# Designing a minibinder for an NAD(P)H-hydrate epimerase

How can a helical protein grip a surface that mixes prolines and exposed backbone with charged side chains? Nonpolar patches need close packing, while polar groups that lose their water need new partners. This is the problem posed by a site on the NAD(P)H-hydrate epimerase of an unclassified Candidatus Hydrogenedentes organism.

Target sequence: MKTLTAAQMREADRRCIEDLGMPGVVLMNNAGAAVFSEIASGPVGIVCGKGNNGGDGFVVARLALLAGFETRVVLVARPEEISGDARVFMNVYRNLGGVLESAPDEASAATAVRNFADCAVLVDALLGTGTRGEVRGSARAAIEAWPPVYTVAVDLPSGMDADTGEACGTCIHADVTVTFAFAKRGFTFPAAQPFLGRLVVADIGIPPSCAD

Starting 75-residue binder: MSEELFEQLVEALERLAKSLSDPDEESLEDLLERVRDIFRELYKAADDPKIKEDIREIYYAVYAELIKDFLKRRR

Modelled complex:
């Protein structure tokens, strides 16, 4: 199984988008669709961060809503902080009348995530491969409040170091991890195994030559 | 922690111990689902956020140990 470091994955993304001209929203839509294919029923609770991982989460939220599942999103950020491709899919979800709660601080994030204990599945769309150093603030509070619900992680369990598989202070325990294009080097180490669950490496349209 | 919640936790731990003693009777997926359901109900029953956090941490420790033991004892 070919694996990439976080830096190699960023370069593969850059080559696909900048050198080959793939619109980033196309990759994000494909990523969210791959995650959604692992969700059989609702209620679906989705925890989004402010970066591209959260954007993938908003794609999942749209697809779950359109599939007729009861769907709720907690955004661990203020909506005005969301930019780029992630904002596109957040806006589509909101315009469809999707339930979105903004939980930008530690207390609100912890409370909102605890309230997902009644969901059939939680989607971890909080942090991606950009995680460096110890997880802090409202992201840490969300992870530490996570209820014992069947969990699907977007790209990698939030709080995992993509290169080592070790927790960055705290980490989501996923039942399934849907990672995009390539497995991350950290997934091969024993430290990652308690968090990953079943690993799915999803083709989202990044040509393999972008990893050369 | 209420006496009722404590008794539920003890029952969950006893079920886990039995499953580890007899791993061939149940698939890992089915065992994890049962354990998750028990801990989710305990989590929901607890009013105190600190107790909810304790329940979650115990659940993750149990989950990790079940996976580890199941992989070691496969037939």
């Amino acid at each position: 199984m070919k694996t990439l470091t976080a830096a190699q994955m960023r370069e593969a993304d850059r080559r696909c988008i900048e050198d080959l001209g793939m619109p980033g929203v196309v990759l994000m839509n494909n990523a969210g669709a791959a995650v959604f294919s692992e969700i059989a029923s609702g209620p679906v609770g989705i925890v989004c961060g402010k970066g591209n991982n959260g954007g993938d989460g908003f794609v999942v939220a749209r697809l779950a809503l359109l599939a007729g599942f009861e769907t709720r999103v907690v955004l661990v950020a203020r909506p005005e902080e969301i930019s780029g491709d992630a904002r596109v899919f957040m806006n589509v979800y909101r315009n469809l009348g999707g339930v979105l709660e903004s939980a930008p601080d530690e207390a609100s994030a912890a409370t909102a995530v605890r309230n997902f204990a009644d969901c059939a599945v939680l989607v971890d769309a909080l942090l991606g491969t950009g995680t460096r150093g110890e997880v802090r603030g409202s992201a840490r509070a969300a992870i530490e409040a996570w209820p014992p619900v069947y969990t699907v992680a977007v790209d990698l369990p939030s709080g995992m170091d993509a290169d080592t598989g070790e927790a960055c202070g705290t980490c989501i325990h996923a039942d399934v991890t849907v990672t995009f294009a390539f497995a991350k080097r950290g997934f091969t180490f024993p430290a990652a195994q308690p968090f990953l669950g079943r690993l799915v490496v999803a083709d989202i349209g990044i040509p393999p030559s972008c990893a050369d | 922690m209420s006496e009722e919640l404590f008794e539920q936790l003890v029952e969950a731990l006893e079920r886990l111990a039995k499953s580890l003693s007899d791993p061939d009777e149940e698939s890992l997926e089915d065992l994890l689902e049962r354990v998750r359901d028990i801990f989710r109900e305990l989590y929901k029953a607890a009013d105190d956020p600190k107790i909810k956090e304790d329940i979650r941490e115990i659940y993750y420790a149990v989950y990790a140990e079940l996976i580890k033991d199941f992989l070691k004892r496969r037939r």

All structures and binding outcomes here are computed, not measured. Each variant is made from, and compared with, the best design so far, called the current lead. Residues belong to the binder unless marked as the target's.

## Y60L and Y63R

True or false: does this pair strengthen binding? On helix 3, Y60 packs against the target's H173, and Y63 hydrogen-bonds to the target's D175.

Prediction: True, binding improves, and this variant becomes the current lead. L60 keeps the packing, while R63 forms a salt bridge with the target's D175 and a hydrogen bond to its A174 backbone. Arginine's ability to serve both partners may explain the gain, though neither substitution is tested alone.

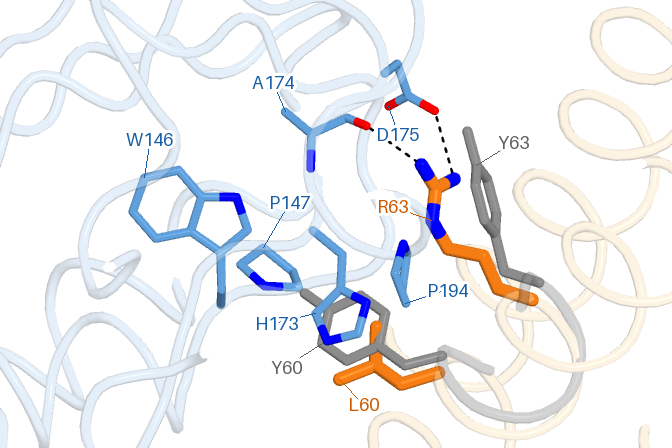
Y63R and Y60L near the target's H173, A174 and D175, with old side chains gray, new ones orange and target residues blue. The close-ups each come from a single predicted structure, whose polar contacts are dashed; the text follows the consensus of the predictions, so the two can differ.

## K18A and E53D

What outcome is expected from these substitutions? Neither K18 on helix 1 nor E53 on helix 3 steadily touches the target.

Prediction: Likely comparable to the current lead, which stays. D53 gains a salt bridge to the target's R114, and K44 gains one to its D118. Water may compete too well for these charges to help.

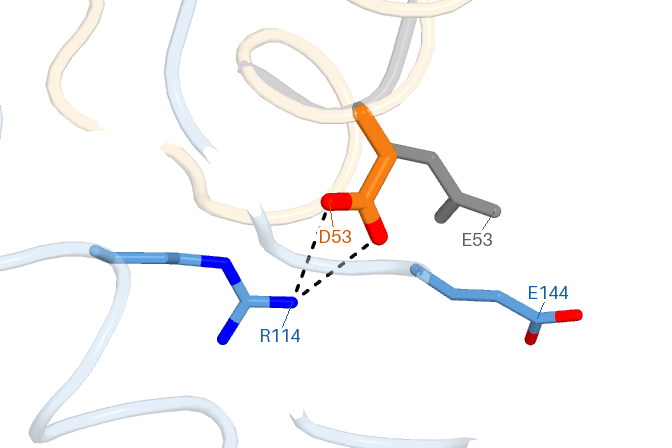
E53D with the target's R114 and E144.

## E14L, R40S and A64T

Is this trio an upgrade? R40 on helix 2 hydrogen-bonds to the target's backbone at A117, D118 and C119. E14 (helix 1) and A64 (helix 3) have no steady contacts.

Prediction: Yes, an upgrade, and all three carry forward. S40 gives up those bonds and L14 stays off the interface, but T64 and I67 now pack against the target's P194. Covering this nonpolar ring may outweigh the losses, although no single substitution can take the credit.

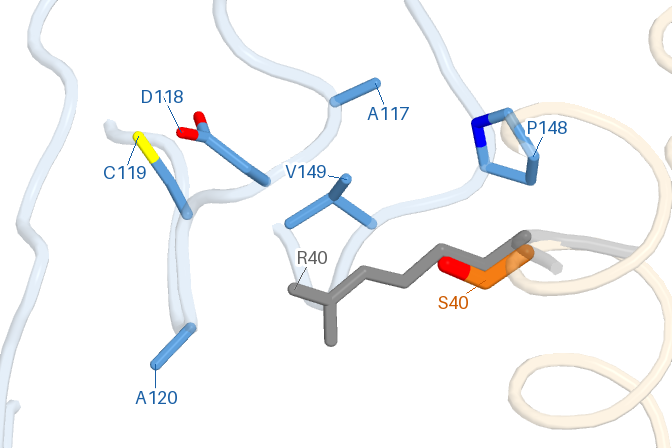
R40S with the target's A117, D118, C119 and P148.

## E26D and F39A

What happens to binding in this variant? E26 sits in a loop without steady contacts, and F39 on helix 2 grazes the target's P148.

Prediction: It likely falls sharply, with no reliable bound arrangement, so the current lead stays. So slight a contact hardly explains this. F39 may brace the binder's helices, but E26D could also contribute.

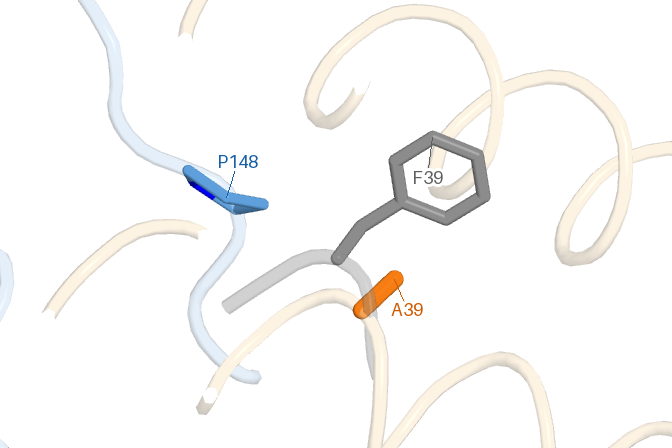
F39A beside the target's P148.

## E53D and R73L

True or false: do these helix 3 substitutions strengthen binding? E53 brushes the target's E144, while R73 has no steady partner.

Prediction: False; binding is essentially unchanged, and neither is kept. L73 stays clear of the target. D53 again pairs with the target's R114, suggesting that this salt bridge adds little.

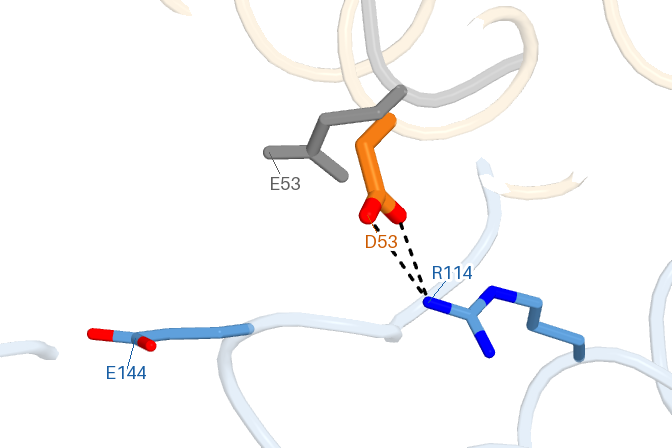
E53D shown with the target's R114 and E144.

## F39H, Y43R and R56Y

How should this trio compare with the current lead? F39 grazes the target's P148, and Y43 on helix 2 packs against the target's A117, P147 and P148. R56 on helix 3 rests against the target's E144 and hydrogen-bonds to its backbone.

Prediction: Likely severely impaired, with no dependable placement, so all are dropped. Trading an aromatic ring for a charge over a nonpolar patch makes Y43R a plausible cause, but the effects cannot be separated.

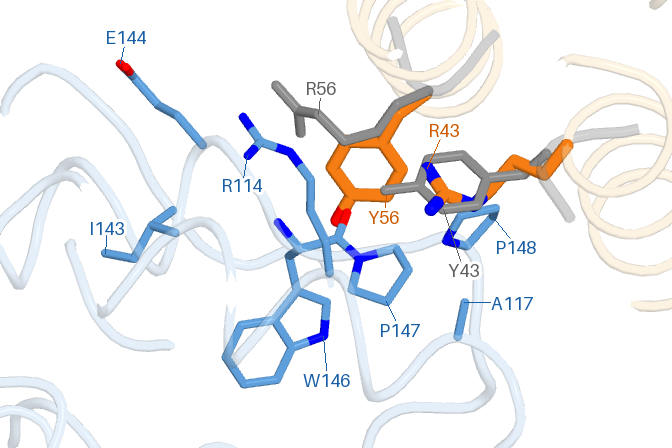
R56Y and Y43R laid onto the current lead's pose, with the target's A117, E144, P147 and P148.

## E57H, D69K and L71M

Are these helix 3 substitutions an upgrade? L71 packs against the target's Q193, whereas E57 and D69 lack steady contacts.

Prediction: No, a downgrade, so the current lead stays. M71 only brushes the target's Q193, which I67 now packs against, and H57 and K69 gain no partners. These small shifts do not explain the decline.

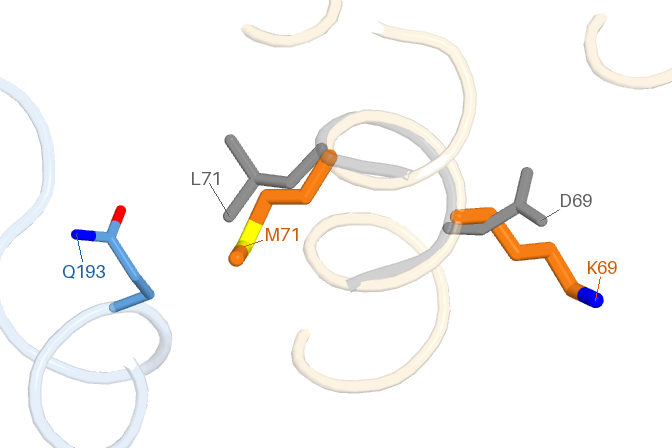
L71M and D69K with the target's Q193.

## L32I and L71M

What happens to binding with this pair? L32 on helix 2 has no steady contact, and L71 lies against the target's Q193.

Prediction: It likely stays put, as does the current lead. I32 grazes the target's D175, and M71 loosens its contact. L71M appears tolerable, which shifts suspicion for the previous decline toward E57H or D69K.

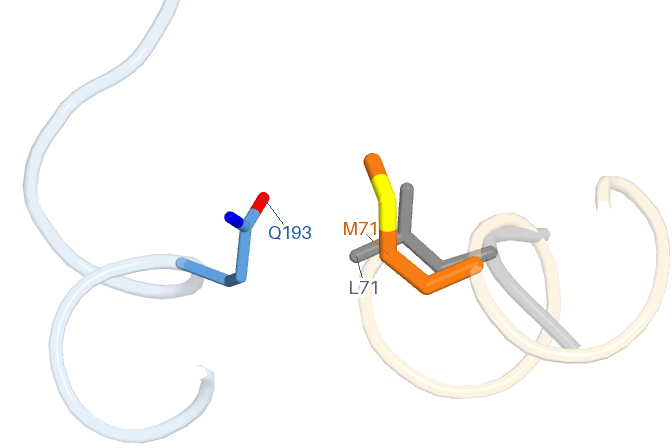
L71M beside the target's Q193.

## I55L and E57H

True or false: does this variant bind more strongly? Both positions lie on helix 3 without steady target contacts.

Prediction: False; binding is about the same, and neither substitution is kept. The new side chains also stay off the interface. With E57H tolerated too, D69K becomes the likeliest source of the earlier decline, perhaps through altered charge.

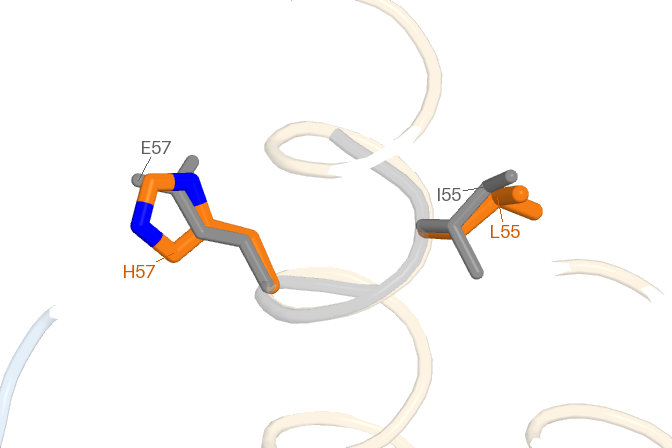
I55L and E57H, with no target residue close enough to draw.

## R36F and R63K

What is the expected result here? R36 on helix 2 packs along the target's P148, V149 and Y150. Both arginines form salt bridges with the target's D175, and R63 also bonds to its A174 backbone.

Prediction: Likely much weaker binding, so the current lead stays. F36 preserves the packing but cannot pair with an acid. K63 keeps its salt bridge, while its backbone hydrogen bond moves to the target's H173. The target's D175 may need both arginines, since lysine offers fewer hydrogen-bonding directions and phenylalanine none.

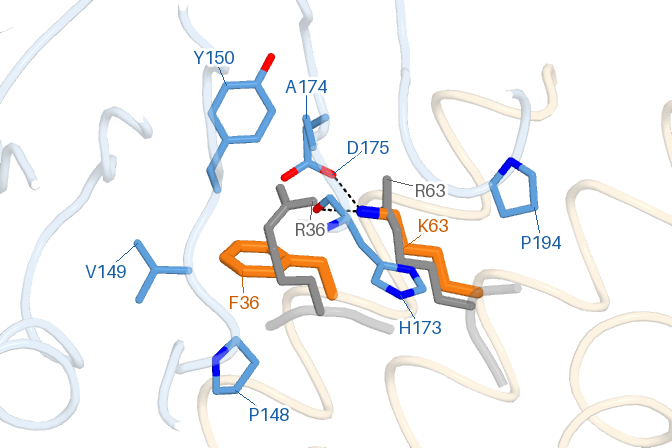
R36F and R63K with the target's P148, Y150, H173, A174 and D175.

## E53D, K68Y and L71M

Is this combination an upgrade? Along helix 3, E53 brushes the target's E144, K68 grazes its P194, and L71 packs against its Q193.

Prediction: No, more of a sidegrade, and it is not kept. Y68 packs against the target's P194 and hydrogen-bonds to its P190 backbone. M71 covers the target's P190 and Q193, and D53 pairs with its R114. Extra contacts at these edges seem to add little.

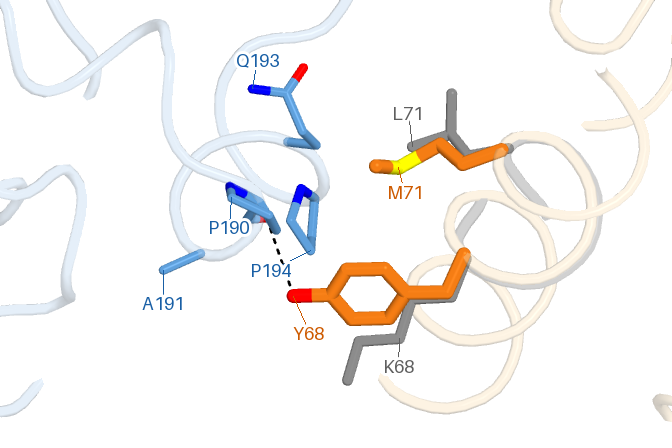
K68Y and L71M with the target's P190, Q193 and P194.

## R56A, E57H and L71M

What happens to binding in this case? R56 packs against the target's E144 and bonds to its backbone, E57 has no steady partner, and L71 contacts the target's Q193.

Prediction: It likely holds level, leaving the current lead in place. A56, H57 and M71 merely graze the target's W146, E144 and Q193, respectively. R56's hydrogen bond therefore looks dispensable.

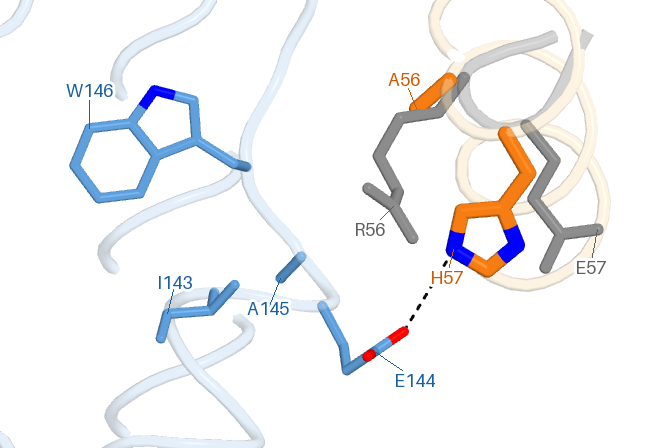
R56A and E57H with the target's E144 and W146.

## Y59L and L60H

True or false: do these helix 3 neighbors strengthen binding once substituted? Y59 packs against the target's P148, and L60 against its H173.

Prediction: False; binding gets far weaker, with no trustworthy pose, and both are dropped. Aromatic rings stack well on proline, so leucine may be a poor replacement at 59. The more polar H60 may share responsibility.

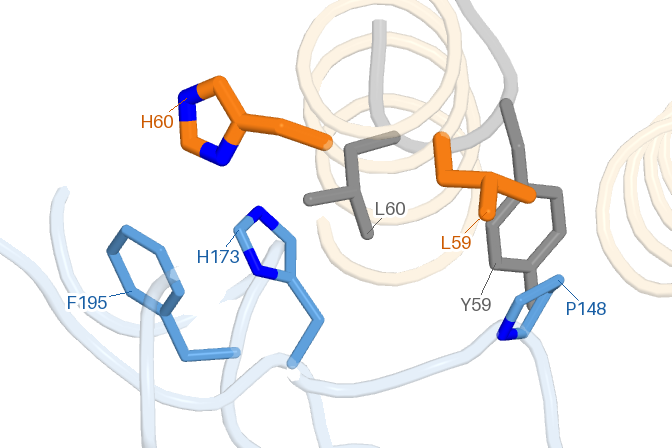
Y59L and L60H laid onto the current lead's pose, with the target's P148, H173 and F195.

## F39M, K44E and L60E

How is this variant expected to fare? F39 grazes the target's P148, K44 on helix 2 packs against its A117, and L60 against its H173.

Prediction: Likely impaired, so the current lead stays. All three new side chains pack against those same partners, which points toward charge as a cause. The added glutamates may be repelled by the target's acidic D118 and D175.

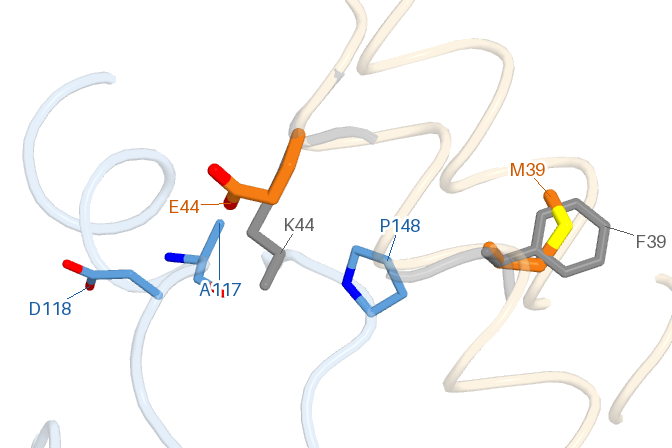
K44E and F39M with the target's A117, D118 and P148.

## L60E and R63Y

Is this pair an upgrade? L60 packs against the target's H173, while R63 engages its D175 and A174 backbone.

Prediction: No, a steep downgrade without a reliable pose, and it is not kept. The starting design docks with Y63, so tyrosine alone seems an insufficient explanation. Removing a positive charge while adding a negative one near the target's D175 probably compounds the cost.

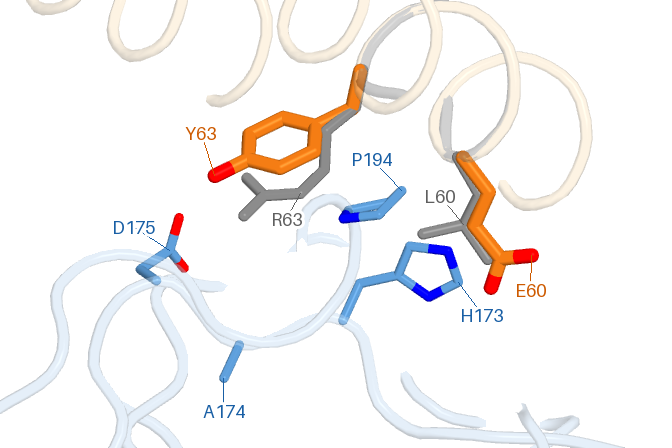
R63Y and L60E laid onto the current lead's pose, with the target's H173, A174 and D175.

## The overall best design

The best design carries E14L, R40S, Y60L, Y63R and A64T. It is predicted to bind far better than the starting design, with a confidently modeled interface.

Final sequence: MSEELFEQLVEALLRLAKSLSDPDEESLEDLLERVRDIFSELYKAADDPKIKEDIREIYLAVRTELIKDFLKRRR

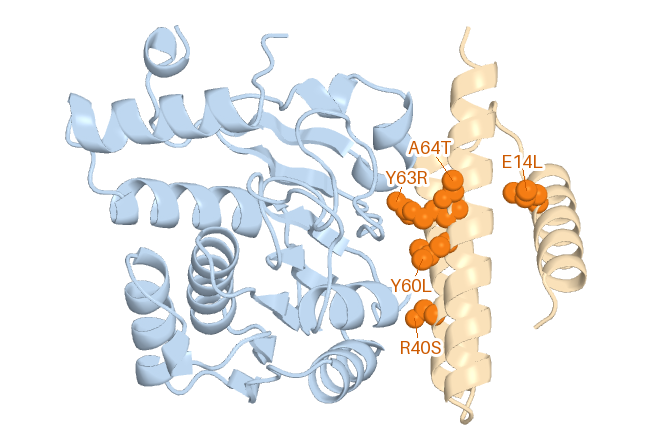
The final complex, with the target pale blue, the binder pale orange and side chains that differ from the start as orange spheres.

## What this target wants

The predictions favor arginines at binder positions 36 and 63 around the target's D175, and aromatic side chains at 43 and 59 against its P148, with phenylalanine retained at 39. They favor leucine at 60 against the target's H173, and T64 and I67 over its P194. A small serine suffices at 40, while 53, 56, 57 and 71 appear tolerant.

Because the substitutions come in groups, these assignments remain inferences. The predictions argue against stripping the aromatic rings, adding acids at 44 or 60, or weakening the positive charge around the target's D175, and they give little reward for extra contacts at the rim.